# Notebook: a nanobody on a Zn-ribbon/OB-fold protein

## The target and the starting design

The target is a Zn-ribbon domain-containing OB-fold protein from Chloroflexota, and the sequence here may be only one domain of it. The binder is a nanobody, a single antibody domain that reaches its target mainly through three loops, CDR1, CDR2 and CDR3. Both chains are numbered sequentially from their first residue, so binder positions do not follow an antibody numbering scheme.

Target: MADEYPYLLPQPDALTQGYWDALKEHRLVLQRCRSCQTFQHPPDRTCRFCPDEDMTWEEVSGKGTLYTYVIVTQGILGPWRGHDPYNVIQVLPNEVDPASVSVHNNATYNVVYGNAVEVDNDDLEVGMAMEAVFDDVTDDVTILRWKPVS

Starting nanobody: QVQLQESGGGLVQAGGSLRLSCTVSGRTPGYNLDGWFRQAAGKGREFVAAMLVGFGLTYHTDSVKGRFTISKDSAKNTMYLQMNSLKPEDTAVYYCAHLNGAIIDLGDLSKYNWGQGTQVTVSS

This is the structural model for those sequences.
Amino acid sequence: MADEYPYLLPQPDALTQGYWDALKEHRLVLQRCRSCQTFQHPPDRTCRFCPDEDMTWEEVSGKGTLYTYVIVTQGILGPWRGHDPYNVIQVLPNEVDPASVSVHNNATYNVVYGNAVEVDNDDLEVGMAMEAVFDDVTDDVTILRWKPVS
Amino acid sequence: QVQLQESGGGLVQAGGSLRLSCTVSGRTPGYNLDGWFRQAAGKGREFVAAMLVGFGLTYHTDSVKGRFTISKDSAKNTMYLQMNSLKPEDTAVYYCAHLNGAIIDLGDLSKYNWGQGTQVTVSS
Repeated sequence: MADEYPYLLPQPDALTQGYWDALKEHRLVLQRCRSCQTFQHPPDRTCRFCPDEDMTWEEVSGKGTLYTYVIVTQGILGPWRGHDPYNVIQVLPNEVDPASVSVHNNATYNVVYGNAVEVDNDDLEVGMAMEAVFDDVTDDVTILRWKPVS
Repeated sequence: QVQLQESGGGLVQAGGSLRLSCTVSGRTPGYNLDGWFRQAAGKGREFVAAMLVGFGLTYHTDSVKGRFTISKDSAKNTMYLQMNSLKPEDTAVYYCAHLNGAIIDLGDLSKYNWGQGTQVTVSS
């Protein structure tokens, strides 16, 4: 199962395709419900906040705040493994109401995942201002990263 | 203070299955690791599987991938380790573990809260 690392290449499907298509154009989009106007991420067929099914894609600024992070050192692989530590972060986009953030099934909704770049792991601090970095990792795939606003 | 209680250990024949349970109380809301470690007789405590709460991510050590599955029932505040295709080398005391914080070092065991352990014995 590919549930251990966020660095695997994405597997877009019909539900998420709008998000990945926008990333290739270096745009960040989130779903937004036409009825209640709440932003939603990750995408779903229906709104999580009202009974409506009319979800649209809306471009957002690509700016937000560091909501949380973890740094995984892979200590069980020990000094004999040679792997560098890596981060996994969650960013709250500026357009998203903090009250809409929720935890379901061990995951946090209405935050956007990525990796922090152009910053040392030791310098990450919850609440710091972040901006999107569009990392064209292949001709067909762009991955969202985040860097501190300088 | 976080308190952890394991159950579900026992004696099983090679190729068999067991499901371990860990009830966690006193958990601080937020970002943490819940996981399983094991200690065979005369050896150090080693990582088996973990879940990064809040990120929806799980990890398994290589020797158990495809055989062991970590899961959680949030309504019962219970974490599980489903162990299939058990081998004699899986014989150990299994400990559930909790770590609160943003830095996950699976080799620095001094920062974890531990359960009391449950024995798993796999006979040939």

The structures are computed, not measured: every effect below comes from a structure prediction model's view of the interface, and no experiment has confirmed any of them.

## The site

The modelled site is mostly strand. Target residues Thr68 to Val72 form one stretch, Val88 to Gln90 another, and Asn106 to Thr108 a third, with Tyr113 nearby and a loop around Thr73 to Leu77 at one edge. The surface mixes greasy side chains with exposed strand backbone.

The starting nanobody uses both features. In CDR2, Phe55 sits among target residues Thr68, Tyr69, Val70, Val88, Ile89, Gln90 and Tyr113, while the backbone of Gly54, Phe55 and Gly56 hydrogen-bonds with Asn106 and its neighbours. In CDR3, the backbones of Ala102 and Ile104 pair with Ile71 and Thr73. Tyr31 in CDR1 covers Tyr67 and Thr68. This design is the first incumbent.

## L52V/A102I/I104G

This variant makes one swap in CDR2 and two in CDR3. Predicted affinity falls sharply, and the incumbent stays. In the incumbent, Leu52 hydrogen-bonds to Asn106 through its backbone, Ala102 rests on Tyr69, and Ala102 and Ile104 both pair with the target strand. The variant has no reliable modelled placement, so its new contacts cannot be read. Glycine makes a backbone more flexible, which may loosen the pairing at 104, but the three swaps cannot be separated.

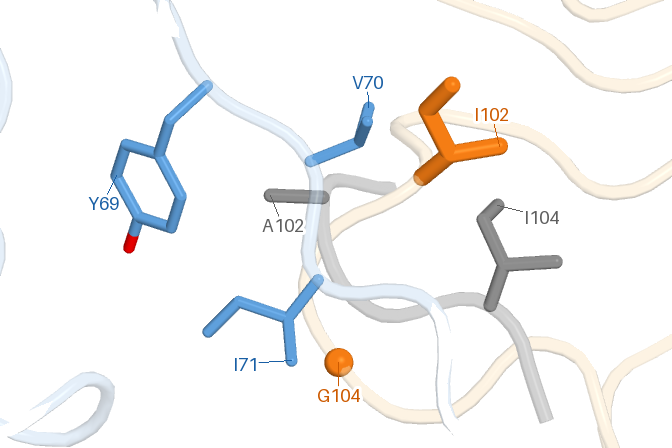
Close-up of I104G and A102I laid onto the earlier design's pose, with the old side chains gray, the new ones orange and target residues Tyr69, Val70 and Ile71 blue. These views use one predicted model apiece and draw its polar contacts as dashes; the description keeps to bonds found in a majority of the models.

## F55R/I104W

Here the central CDR2 phenylalanine becomes arginine and Ile104 in CDR3 becomes tryptophan. The pair is expected to reduce affinity by a large margin, so neither swap is kept. Phe55 is the most connected residue in the incumbent, surrounded largely by greasy target side chains. Putting a positive charge there is probably costly. Ile104 contributes backbone hydrogen bonds to Ile71 and Thr73, and what tryptophan does to them is unknown, since the model does not settle on a pose.

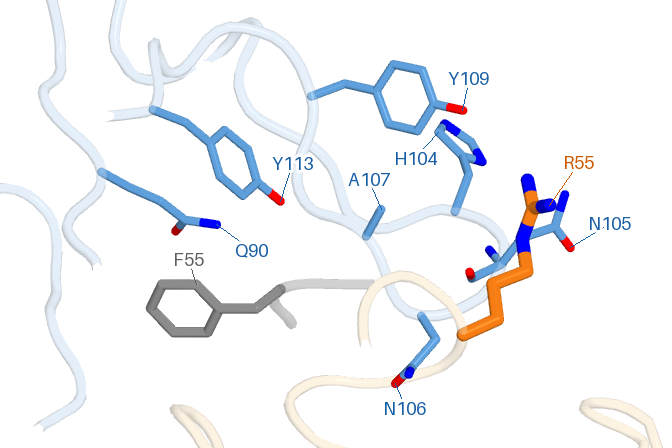
Close-up of F55R laid onto the earlier design's pose, with target residues Gln90, His104, Asn105, Asn106, Ala107, Tyr109 and Tyr113.

## M51Q/I104T/L106G

One CDR2 swap joins two in CDR3. Predicted affinity is much lower than the incumbent's, which remains in place. Before the change, Met51 lies against Asn106, Ile104 pairs with the target backbone, and Leu106 covers Ile76. Glycine has no side chain with which to cover Ile76, so lost greasy contact is a likely part of the cost. How much belongs to each swap stays open, because the variant's pose is uncertain.

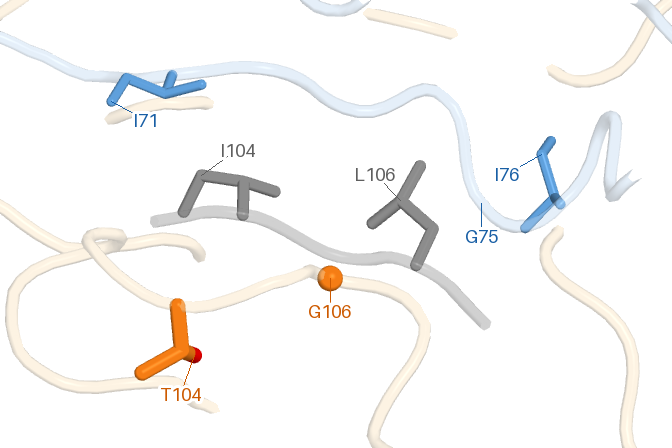
Close-up of I104T and L106G laid onto the earlier design's pose, with target residues Ile71, Gly75 and Ile76.

## Y31F/F55S/G107H

This variant touches all three CDRs. Its predicted affinity is plainly lower, and the incumbent carries on. Tyr31 lies over Tyr67 and Thr68, Phe55 fills the central patch, and Gly107 only grazes Ile76. Serine is small and polar, so it probably cannot replace the broad greasy contact of Phe55. The roles of Phe31 and His107 cannot be told apart from that loss, and the model offers no dependable contacts for any of the three.

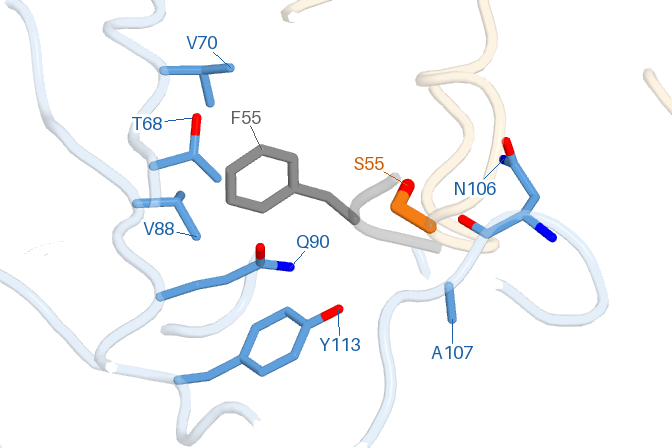
Close-up of F55S laid onto the earlier design's pose, with target residues Thr68, Val70, Val88, Gln90, Asn106, Ala107 and Tyr113.

## G54A/G56P/T58L

All three swaps fall in CDR2. Predicted affinity drops plainly, so the loop keeps its original sequence. The backbone of Gly54 hydrogen-bonds with Gln90, Asn106 and Thr108, and that of Gly56 with Asn106, while Thr58 makes only marginal contact with Asp3. Proline is rigid and lacks the backbone N–H of other residues, which may disturb the pairing at 56. With three swaps and no trustworthy pose, that remains a suspicion.

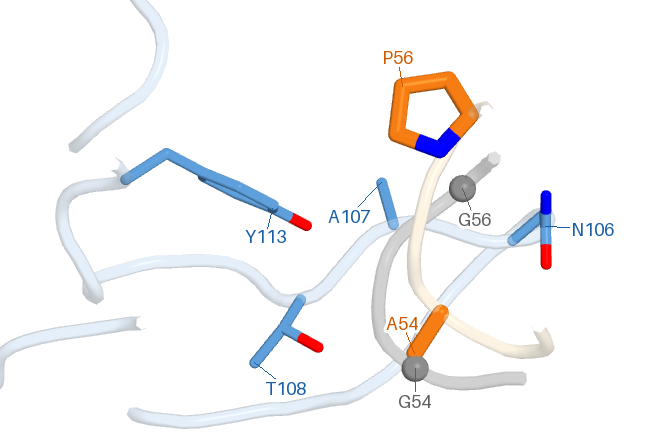
Close-up of G54A and G56P, with target residues Asn106, Ala107, Thr108 and Tyr113.

## I104P/G107E

Two CDR3 positions change: Ile104 to proline and Gly107 to glutamate. The variant is expected to reduce affinity plainly, and it is set aside. Ile104 meets Ile71 and Thr73 only through its backbone, exactly the part that proline alters, so a broken strand pairing is a reasonable guess. Gly107 has little contact to lose, but glutamate also brings a negative charge, and its effect is not isolated.

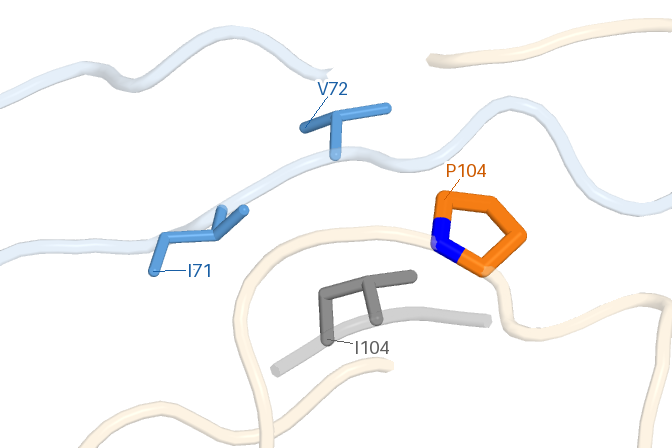
Close-up of I104P laid onto the earlier design's pose, with target residues Ile71 and Val72.

## G107Y

This is a single swap near the end of the CDR3 contact stretch. Predicted affinity is essentially unchanged, and the incumbent holds its place. Gly107 merely brushes Ile76, whereas Tyr107 lies against Gln74, and Ile104 now also reaches Val72. The added contact is real in the model but seems to bring no net gain, perhaps because it sits at the edge of the site.

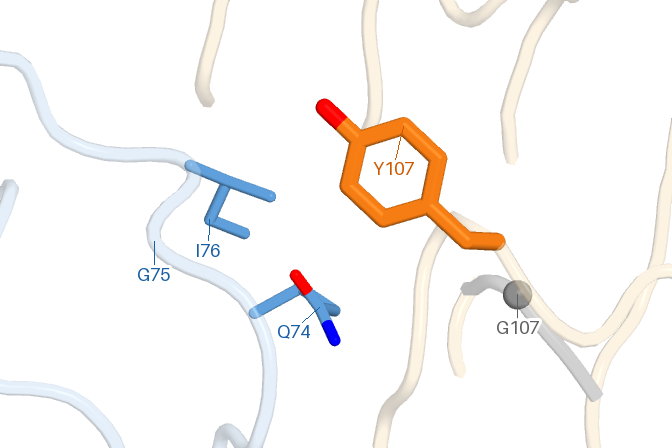
Close-up of G107Y, with target residues Gln74, Gly75 and Ile76.

## G56P

Now the proline swap in CDR2 stands alone. Predicted affinity falls plainly, and glycine stays. Gly56 has one listed role, a backbone-to-backbone hydrogen bond with Asn106. Proline's rigid ring and missing N–H probably make that pairing harder to keep. No confident arrangement of the variant is available to show it directly, but this time the loss belongs to this swap.

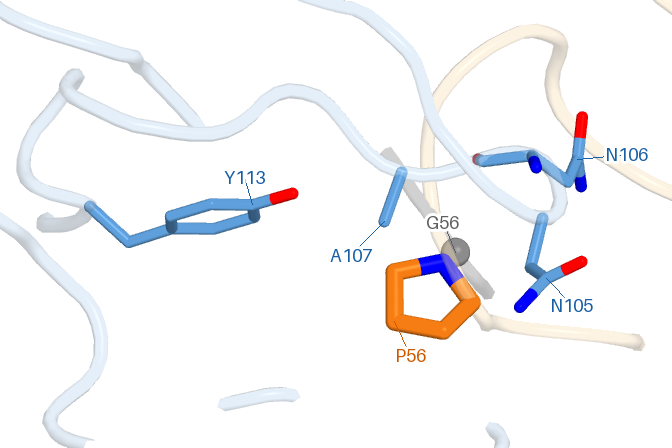
Close-up of G56P laid onto the earlier design's pose, with target residues Asn105, Asn106, Ala107 and Tyr113.

## G54A

The neighbouring glycine swap is also tried by itself. Predicted affinity is plainly lower, so Gly54 remains. Its backbone makes hydrogen bonds to Gln90, Asn106 and Thr108 in the incumbent. Alanine adds only a methyl group and could in principle make the same bonds. The contacts do not explain the loss, and the model gives no firm pose for the variant.

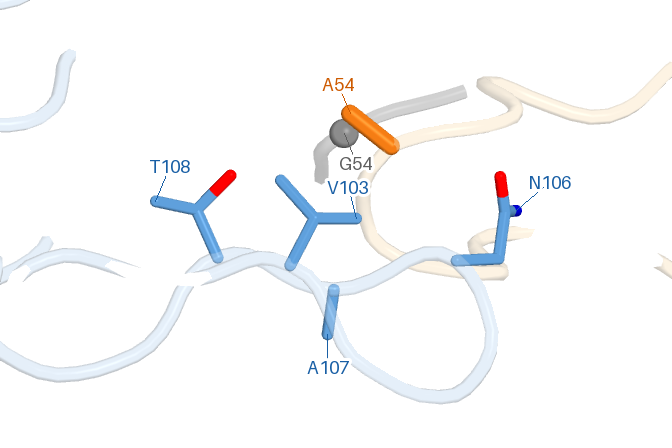
Close-up of G54A laid onto the earlier design's pose, with target residues Val103, Asn106, Ala107 and Thr108.

## F55H

A single swap replaces the central CDR2 phenylalanine with histidine. Predicted affinity falls by a large margin, and Phe55 stays. Histidine keeps an aromatic ring, but a smaller and more polar one. Against Val70, Val88, Ile89 and the tyrosines, that polarity is the likely problem. The variant's own contacts cannot be trusted, yet the size of the drop can be assigned to position 55.

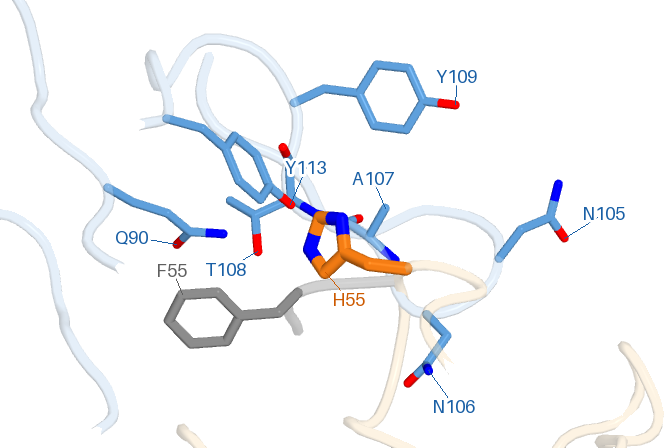
Close-up of F55H laid onto the earlier design's pose, with target residues Gln90, Asn105, Asn106, Ala107, Thr108, Tyr109 and Tyr113.

## I103L/L106V

Both CDR3 swaps exchange one greasy residue for another. Even so, the pair is expected to reduce affinity greatly, and the incumbent stands. Ile103 has only a fleeting contact with Ile71, while Leu106 rests on Ile76. Valine is shorter than leucine and may cover Ile76 less well, but that seems a small change for so large a drop. The known contacts leave much of the result unexplained.

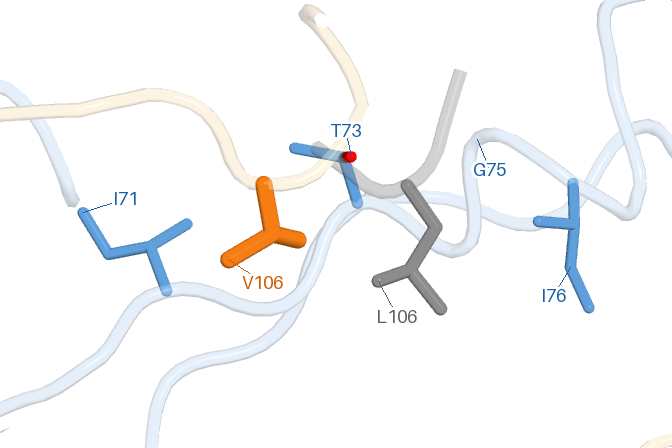
Close-up of L106V laid onto the earlier design's pose, with target residues Ile71, Thr73, Gly75 and Ile76.

## Y31W/G54R/L57I

One CDR1 swap is combined with two in CDR2. Predicted affinity is far lower, and nothing is carried forward. Tyr31 lies on Tyr67 and Thr68, Gly54 provides backbone hydrogen bonds, and Leu57 touches Val88. Tryptophan and arginine both add considerable bulk, so crowding is possible, but the model finds no convincing pose and the three effects remain entangled.

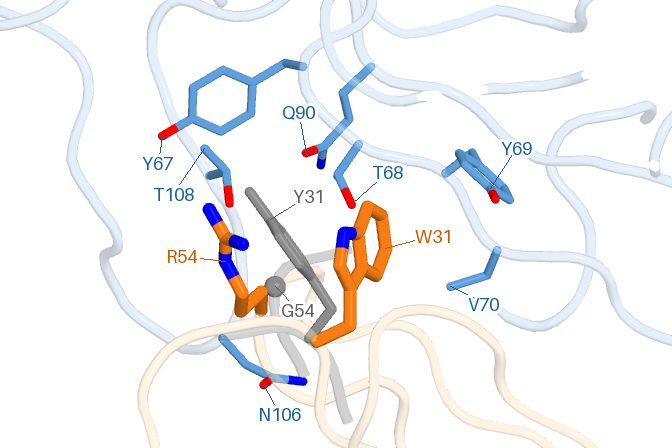
Close-up of G54R and Y31W laid onto the earlier design's pose, with target residues Tyr67, Thr68, Tyr69, Val70, Gln90, Asn106 and Thr108.

## Y31W/D105G/L106A

Tryptophan returns at CDR1 position 31, now with two CDR3 swaps. Again predicted affinity falls sharply, leaving the incumbent untouched. Asp105 just reaches Thr73, and Leu106 covers Ile76. Alanine is much smaller than leucine, so weaker greasy cover over Ile76 is a plausible contributor. Whether Trp31 hurts, helps or does nothing cannot be judged from this combination.

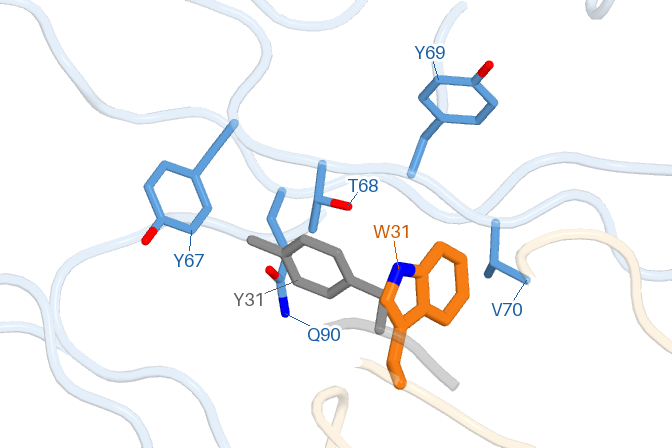
Close-up of Y31W, with target residues Tyr67, Thr68, Tyr69, Val70 and Gln90.

## A102V

A single CDR3 swap exchanges alanine for valine. Predicted affinity rises plainly, and the variant becomes the new incumbent, carrying Val102 forward. The listed contacts at 102 are the same before and after: the side chain rests on Tyr69, and the backbone pairs with Ile71. Valine is larger and greasier than alanine, so it may simply cover Tyr69 better while leaving the strand pairing intact.

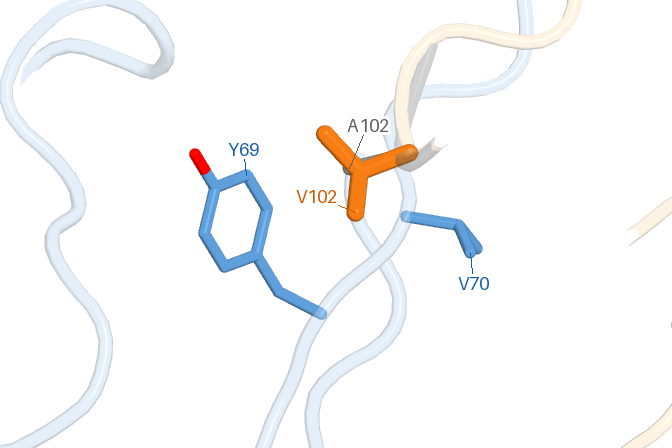
Close-up of A102V, with target residues Tyr69 and Val70.

## Y31W/L106F

From the Val102 incumbent, CDR1 receives tryptophan and CDR3 receives phenylalanine. Predicted affinity stays about level, so neither swap is adopted. In this incumbent, Tyr31 touches Thr68 and hydrogen-bonds to Gln90 and Thr108, while Leu106 has no steady target contact. Trp31 keeps Thr68 and hydrogen-bonds to it, but gives up the other two bonds. Phe106 gains Ile76 and Leu77, and framework residue Lys72 reaches Asn106. Gains and losses may cancel.

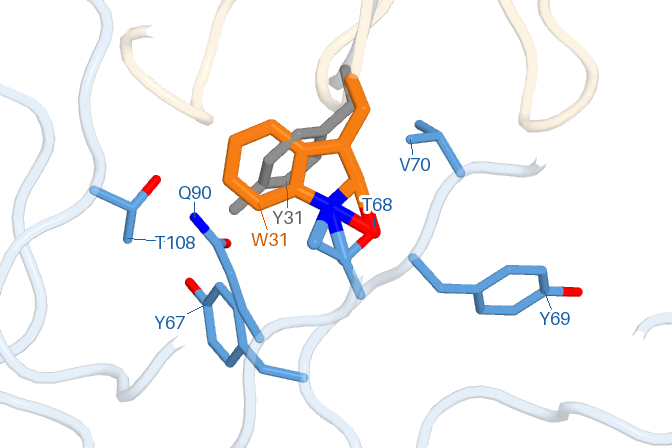
Close-up of Y31W, with target residues Tyr67, Thr68, Tyr69, Val70, Gln90 and Thr108.

## Y59F/L106F

Phenylalanine enters at 59, at the end of CDR2, and at 106 in CDR3. Predicted affinity rises plainly over the Val102 design, and both swaps join the incumbent. Tyr59 lies against Glu4, while Phe59 turns up against Val72. Phe106 makes only slight contact with Val72. Losing tyrosine's hydroxyl makes position 59 greasier, which suits Val72, though the gain belongs to the pair rather than to either swap.

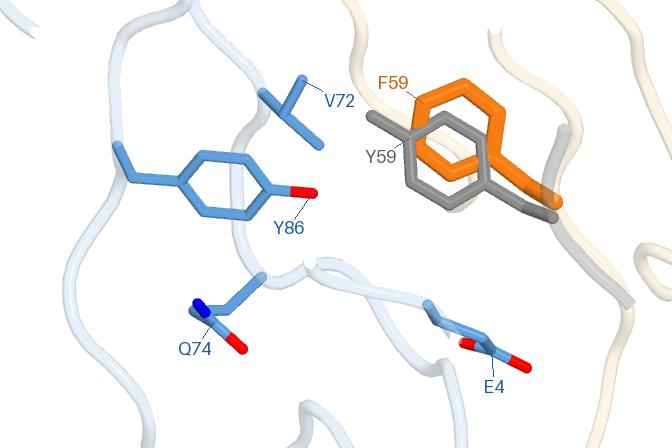
Close-up of Y59F, with target residues Glu4, Val72, Gln74 and Tyr86.

## Y31V/G54K/G107Y

This variant changes one position in each CDR, on top of Val102, Phe59 and Phe106. It is expected to enhance affinity plainly, and Val31, Lys54 and Tyr107 are all carried forward. Val31 trades Tyr31's contact with Thr68 and hydrogen bonds to Gln90 and Thr108 for a greasy contact with Val70. Lys54 keeps Gly54's backbone bonds and adds contact with Val103. Tyr107 lies against Gln74, where Gly107 only skims Gly75. The added side-chain contact may explain the gain, but no single swap can claim it.

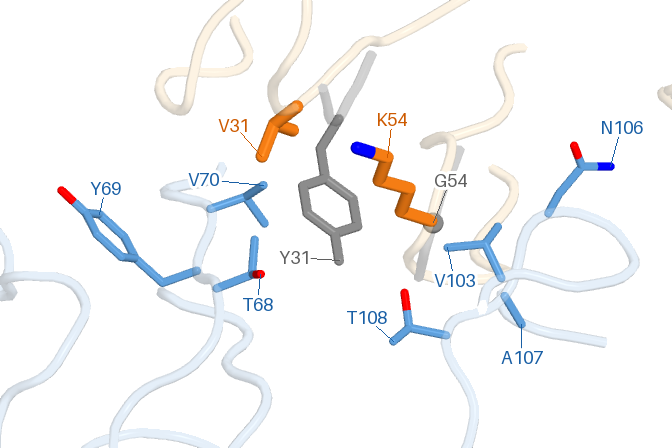
Close-up of G54K and Y31V, with target residues Thr68, Tyr69, Val70, Val103, Asn106, Ala107 and Thr108.

## F55E/V102P/Y107G

The last variant puts glutamate at 55 in CDR2, and proline at 102 and glycine at 107 in CDR3. Predicted affinity falls sharply, and the incumbent is retained. Phe55 still fills the central patch, Val102 still rests on Tyr69 and pairs with Ile71, and Tyr107 touches Gln74. A negative charge among greasy residues is a likely cost, and proline may upset the strand pairing. The model yields no dependable pose with which to weigh them.

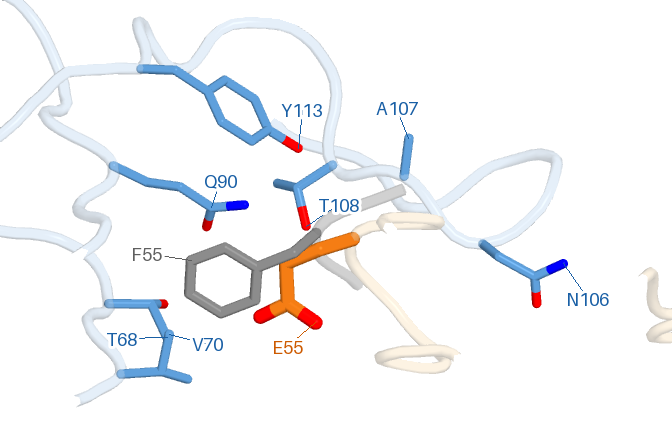
Close-up of F55E laid onto the earlier design's pose, with target residues Thr68, Val70, Gln90, Asn106, Ala107, Thr108 and Tyr113.

## The final design

The best design overall is the incumbent from Y31V/G54K/G107Y. It differs from the start by Y31V, G54K, Y59F, A102V, L106F and G107Y, and its predicted affinity is far higher. The modelled interface is only moderately confident.

Final nanobody: QVQLQESGGGLVQAGGSLRLSCTVSGRTPGVNLDGWFRQAAGKGREFVAAMLVKFGLTFHTDSVKGRFTISKDSAKNTMYLQMNSLKPEDTAVYYCAHLNGVIIDFYDLSKYNWGQGTQVTVSS

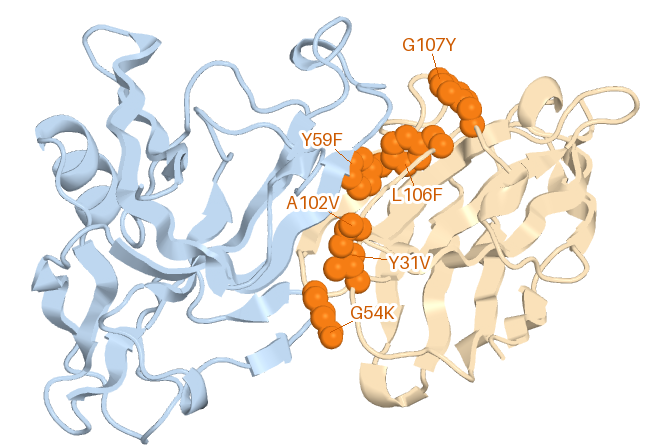
The whole final complex, with the target pale blue, the binder pale orange and the side chains that differ from the start shown as orange spheres.

## What this target wants from a binder

The predictions favor a greasy aromatic anchor in CDR2, with backbone pairing on either side. Phe55 is the clearest case: histidine alone is costly, and arginine, serine and glutamate all appear in variants that lose. Polar or charged side chains are best avoided there. At 56, glycine is favored over proline. Position 54 is subtler, since alanine alone lowers predicted affinity, arginine sits in a losing combination, and lysine is accepted in a winning one.

In CDR3, the predictions favor a compact, greasy valine at 102, against Tyr69. Ile104 works through its backbone, and every variant that replaces it loses, though always alongside other swaps. Proline is a doubtful choice in either paired stretch. At 106, phenylalanine belongs to the final design and meets Ile76 there, while glycine, alanine and valine occur only in losing combinations. Tyrosine at 107 adds contact with Gln74 but is neutral when tried alone in the starting design.

At the edges the evidence is thinner. Valine at 31, facing Val70, and phenylalanine at 59 both arrive in winning combinations, so their own shares are unknown, and Phe59 has no listed target contact in the final model. Tryptophan at 31 never improves a variant, but it is never tested alone. Overall, the predictions favor keeping the backbone pairing with Ile71, Thr73 and Asn106 intact, placing greasy side chains over the strands, and keeping charge away from the Phe55 patch.